The binder covers a mixed patch of helix, strand and loop on the proteasome lid subunit RPN8/RPN11 from Marininema, a protein with a JAMM metalloenzyme motif. The binder is a nanobody, and it reaches this surface with its CDR2 and CDR3 loops. Every structure and outcome here comes from computation, with no affinity measured.

Target sequence: MEYNGEMNKPTMNMSVHFPPITSVLDRITIKRGVVQALQEYCTQQLPQEGCGILAGMGPEISRFYPVVNQDESSQSYSFEPRSYIHALKEMRDSKLDWLGIVHSHPNTAAVPSSRDIQEWHHPELMCWILSIKEDPKLSAFLIRGGTFTPVSYQIVP

Starting nanobody: QVQLVESGGGSVQAGGSLRLSCAASGNISSIRIFGWFRQAPGKEREGVAALHKILGEAYYADSVKGRFTVSLDNAKNTVYLQMNSLKPEDTALYYCAATRRILYGAIFRAGNYDYWGQGTQVTVSA

The predicted pose of the binder on its target:
């Protein structure tokens, strides 16, 4: 009898839950065209950080939505509201899920900085970082509890 | 911490109506989607309705479209599921759920929801 048994427990808030994508973390993929698009965009934003939304279905990242960096900085980013809302509407119209945020590090390694960690308010999303200085290098992380964990991924056609 | 408490379940004859309520409390400002799911005996839990807070849009499973309506009372932090023209196949334990994620394609996948109520039984007799 499986009816209601597990769901009668007190609300086990899994705030330490892995994001819904954690069941597929060893299968994360990103389309090559998405990687190319985000590299081109972030290079065009130099010397400022570029940023945007990565979207897709389940473990597959299939779309990059650039978002204007309101900070106009080489060391930080924030989403400009009009560009952000536009990206959300595009995601809705394409029936894609928000999977991650990508931003660039023009001059530093592809790892979260102290600021990236402190200002991360999206434990349910992946944090993707493109380091332009590292010829370039793209890395993915989960950030929560004041720390980060690497996420493996494959680039696919 | 988010707590969800459902109420309003009960027994009704086919063709009848019920309104379920889900009172949300705790740190709810980060919630982006409220969903209603149901589970009949021996079946997997399935999504039936969801309310997306950012764009204010409601989503429905095909099996309930036109019969069920989801709504939110922001002042009371209460989500409602108005169920009209009920059928025996609507008999199930109904759950309120919530997530911080922004989902469009997988909005009815139960694994995408972080917070769950304990459920309220709806029984529809022929």

Numbering runs sequentially along each chain and follows no antibody scheme. Each trial edits the baseline, the best design so far.

## Trial 1: R100S

Does R100S, in CDR3, weaken binding? Yes, the prediction is much weaker. The arginine only grazes the target's P123 and E124, yet serine leaves no reliable pose. Its positive charge may matter near the acidic E124, even without close contact.

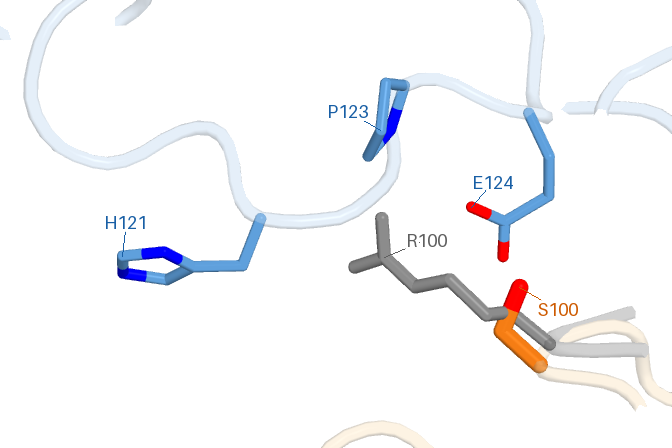
R100S beside target H121, P123 and E124, with the old side chain gray, the new one orange and target residues blue. Throughout, dashed lines are the polar contacts of just the one model drawn; only those that persist from model to model count as bonds in the text.

## Trial 2: Y115Q

Is the interaction likely to be reinforced by Y115Q, in CDR3? No, it is predicted to be undermined. Neither side chain holds a contact with the target, but the pose moves: binder L55 gains target K89, while binder L103 loses target D97. The tyrosine may support the loop indirectly.

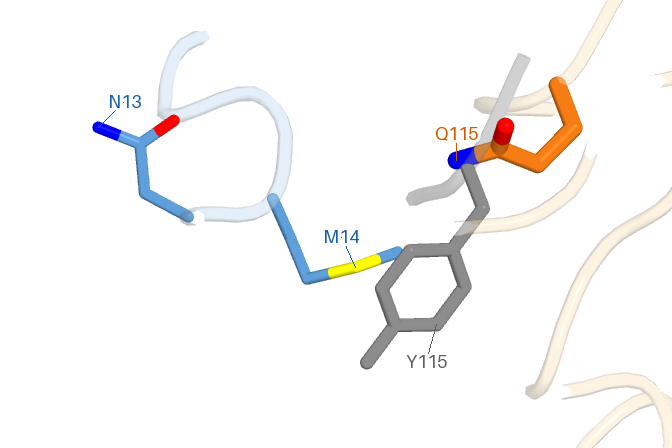
Y115Q with target N13 and M14.

## Trial 3: N112F

Could N112F, in CDR3, weaken the interaction? Yes, the expected loss is large. The asparagine rests against target P20, and with phenylalanine no dependable pose emerges. Aromatic rings often pair well with proline, but this one may be too bulky for the loop.

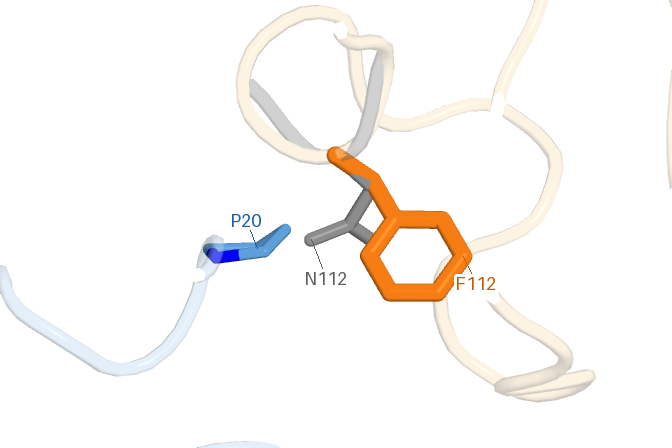
N112F with target P20.

## Trial 4: G105L

Does G105L, in CDR3, weaken binding? Yes, severely, by prediction. The glycine's backbone hydrogen-bonds to target D97, whereas the leucine variant cannot be placed with confidence. A backbone held this close probably leaves little room for a large side chain.

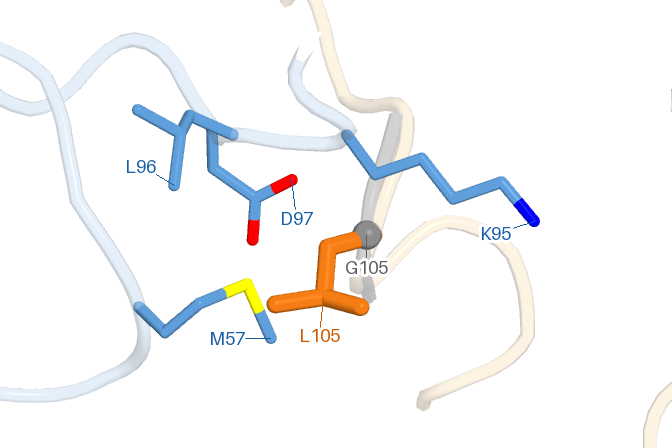
G105L with target M57, K95, L96 and D97.

## Trial 5: Y104S

Is the interaction likely to be reinforced by Y104S, in CDR3? No, it is predicted to suffer badly. The tyrosine lies against target M91, R92, K95 and L96, and its backbone bonds to D97. Serine gives no credible pose, presumably because it cannot cover the hydrocarbon surface those residues offer.

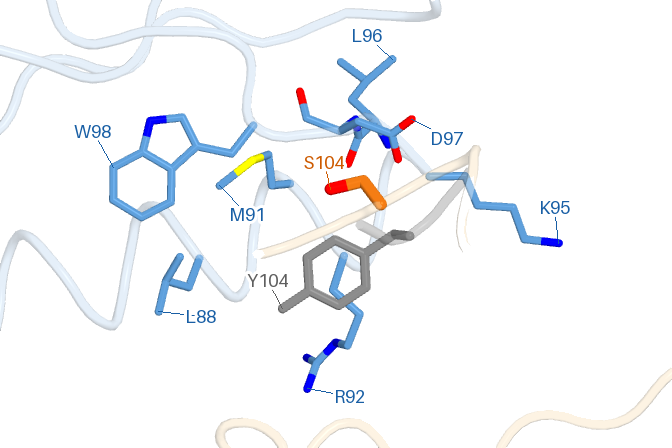
Y104S with target L88, M91, R92, K95, L96 and D97.

## Trial 6: R100F

Could R100F weaken the interaction? Yes, it is predicted to weaken it greatly. The light touch on target P123 and E124 again gives way to an uncertain pose. Since small serine and large phenylalanine both fare poorly, arginine's charge or flexible reach seems to matter more than bulk.

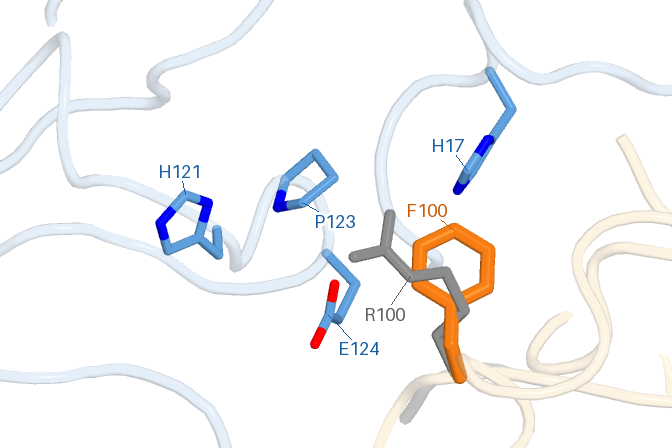
R100F with target H121, P123 and E124.

## Trial 7: I54P

Does I54P, in CDR2, weaken binding? No, predicted binding strengthens, and the edit joins the baseline. Isoleucine sits against target L88, while proline only brushes I85 and L88. The pose adjusts, however, and binder L55 now meets target L88 and K89. Proline restricts the backbone, which may help present its neighbor to the helix.

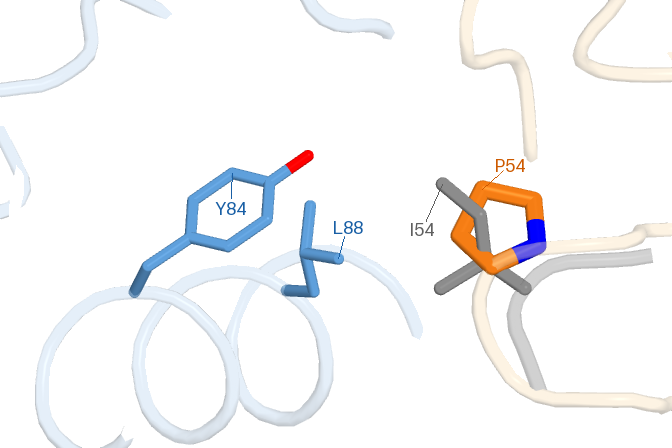
I54P with target Y84 and L88.

## Trial 8: Y104Q

Is the interaction likely to be reinforced by Y104Q? No, a steep decline is predicted. In this baseline, the tyrosine keeps its earlier contacts and also hydrogen-bonds to the backbone of target L88. Glutamine yields no trustworthy pose. It is longer than serine and can form hydrogen bonds, but likewise lacks a broad nonpolar face.

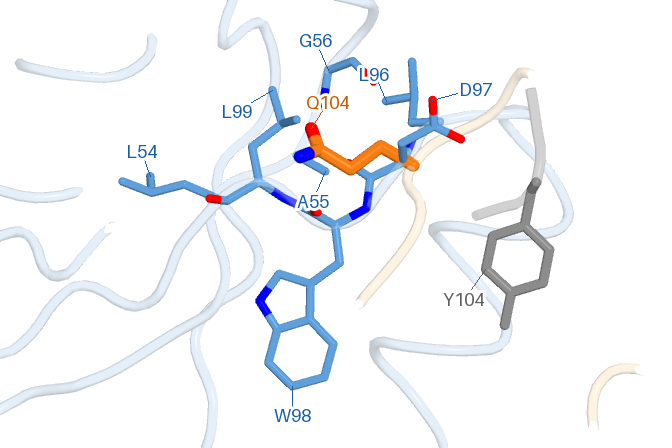
Y104Q with target L96, D97, W98 and L99.

## Trial 9: G105L with P54

Could G105L weaken the interaction now that the binder carries P54? Yes, the predicted loss is again large. Glycine still bonds to target D97 through its backbone, and leucine still leaves the pose unresolved. The CDR2 edit does not appear to make room for it.

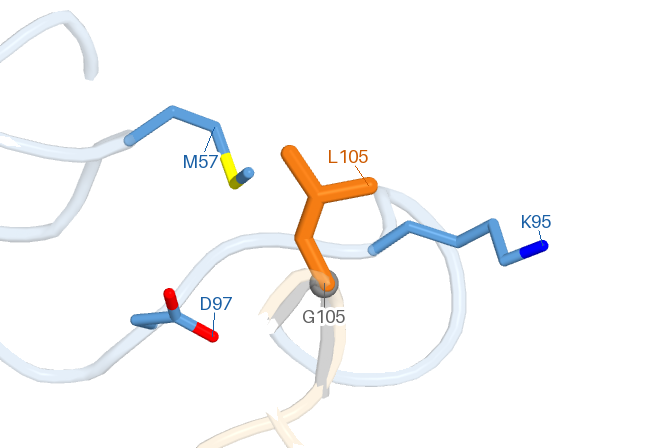
G105L with target M57, K95 and D97.

## Trial 10: G105A

Does G105A weaken binding? No, it is predicted to strengthen it, and is carried forward. Alanine keeps the backbone bond to target D97 and adds contact with target M57. As the pose shifts, binder R100 settles against target P123 and forms a salt bridge with E124. A single methyl group seems to fit where leucine does not.

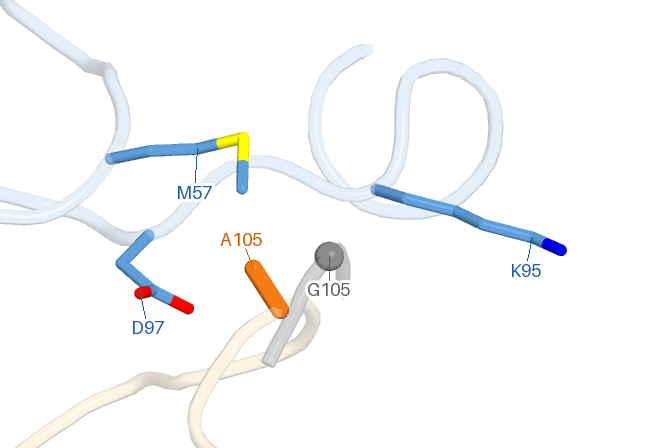
G105A with target M57, K95 and D97.

## Trial 11: Y104F

Is the interaction likely to be reinforced by Y104F? Yes, reinforcement is predicted, and the baseline adopts the edit. Losing the hydroxyl removes the hydrogen bond to target L88, but the contacts with M91, R92, K95 and L96 survive, as does the backbone bond to D97. Together with serine and glutamine, this suggests that the ring is what counts. The pose also moves, though the contacts do not explain the gain.

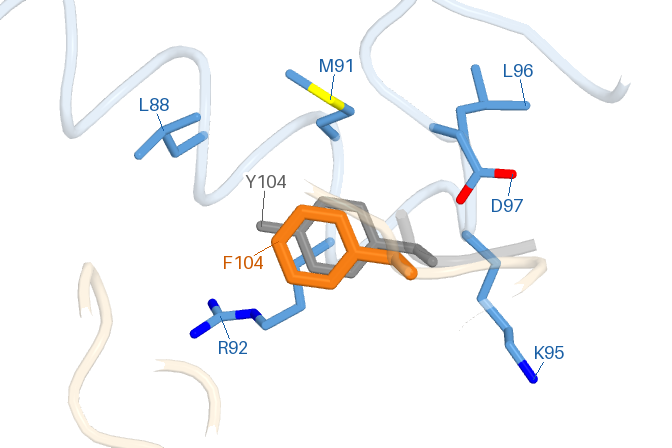
Y104F with target L88, M91, R92, K95, L96 and D97.

## Trial 12: R32K

Could R32K, in CDR1, weaken the interaction? Unlikely; predicted binding stays similar, and the baseline keeps arginine. That side chain just skims target H122, while lysine makes no lasting contact in a shifted pose. The charge is preserved, and the lost touch seems to contribute little.

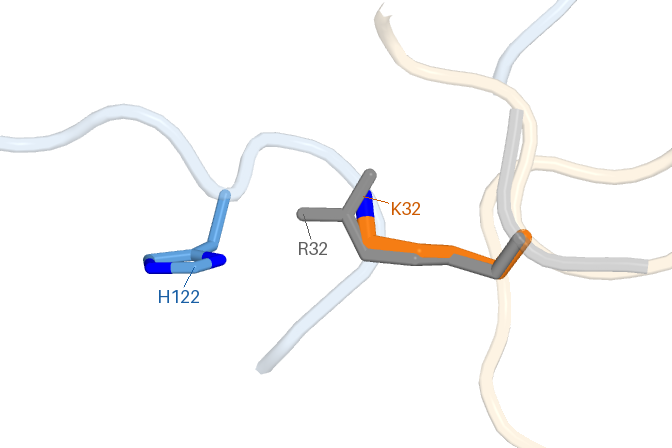
R32K with target H122.

## Trial 13: A105M

Does A105M weaken binding? Yes, the computed drop is large. Methionine retains alanine's contact with target M57 and backbone bond to D97, and reaches K95 as well. Yet binder R100 loses its packing against target P123. As with leucine, the extra bulk probably disturbs the seating of CDR3, so an added contact need not help.

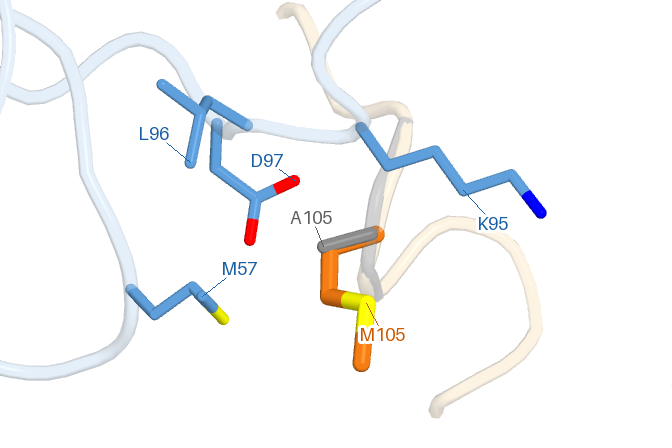
A105M with target M57, K95, L96 and D97.

## Trial 14: D114G

Is the interaction likely to be reinforced by D114G, in CDR3? No, it is predicted to stay much as it is, and the edit is not kept. Aspartate lightly touches target V16, H17 and F18. With glycine, the pose shifts and the backbone hydrogen-bonds to H17, apparently an even trade.

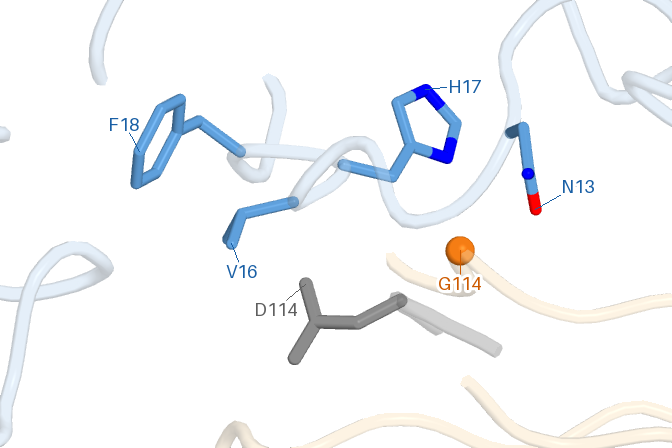
D114G with target V16, H17 and F18.

## Trial 15: Y113D

Could Y113D, in CDR3, weaken the interaction? Yes, weaker binding is expected. Neither residue contacts the target consistently, but the pose changes. Binder R109 gains target H17, while binder R100 loses both its packing on P123 and its salt bridge with E124. Replacing a ring with a negative charge may reshape the loop or draw that arginine away.

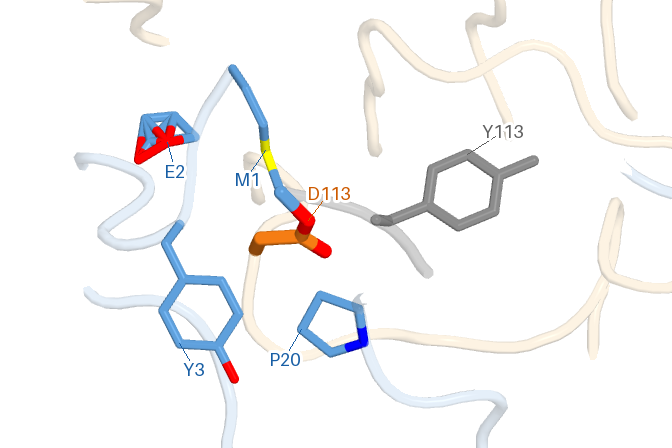
Y113D with target M1, E2, Y3 and P20.

## What the target wants

The best design carries I54P, G105A and Y104F. Its interface is modelled with confidence, and its predicted binding is far better than that of the starting nanobody.

Final nanobody: QVQLVESGGGSVQAGGSLRLSCAASGNISSIRIFGWFRQAPGKEREGVAALHKPLGEAYYADSVKGRFTVSLDNAKNTVYLQMNSLKPEDTALYYCAATRRILFAAIFRAGNYDYWGQGTQVTVSA

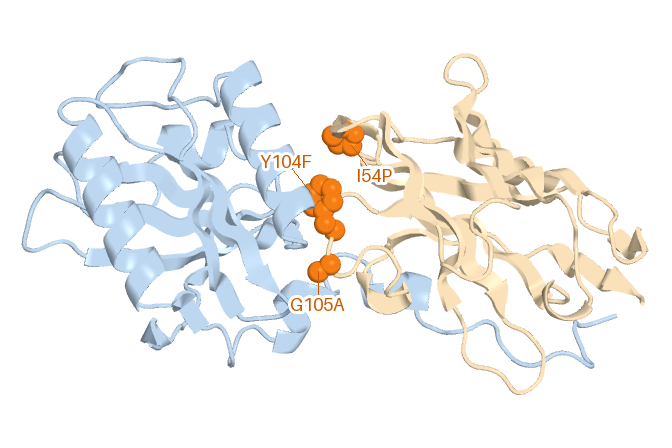
The whole final complex, with the target pale blue, the binder pale orange and side chains that differ from the start as orange spheres.

The predictions favor a CDR3 whose backbone runs close to the target's strand: binder I102 hydrogen-bonds to target W98, and binder F104, A105 and A106 to target D97. Position 104 prefers an aromatic ring against target M91, R92, K95 and L96, with phenylalanine ahead of tyrosine. Position 105 prefers a small side chain beside target M57, with alanine ahead of glycine. Position 100 favors arginine, paired with target E124.

In CDR2, proline is favored at 54. Next to it, binder L55 covers target L88 and R92, and binder E57 forms a salt bridge with R92, although neither position is varied here.

The predictions argue against polar replacements for the ring at binder position 104, bulk at 105, phenylalanine at 112 and loss of the arginine at 100. They also favor keeping binder Y113 and Y115 over the polar replacements tried, even though neither tyrosine steadily touches the target.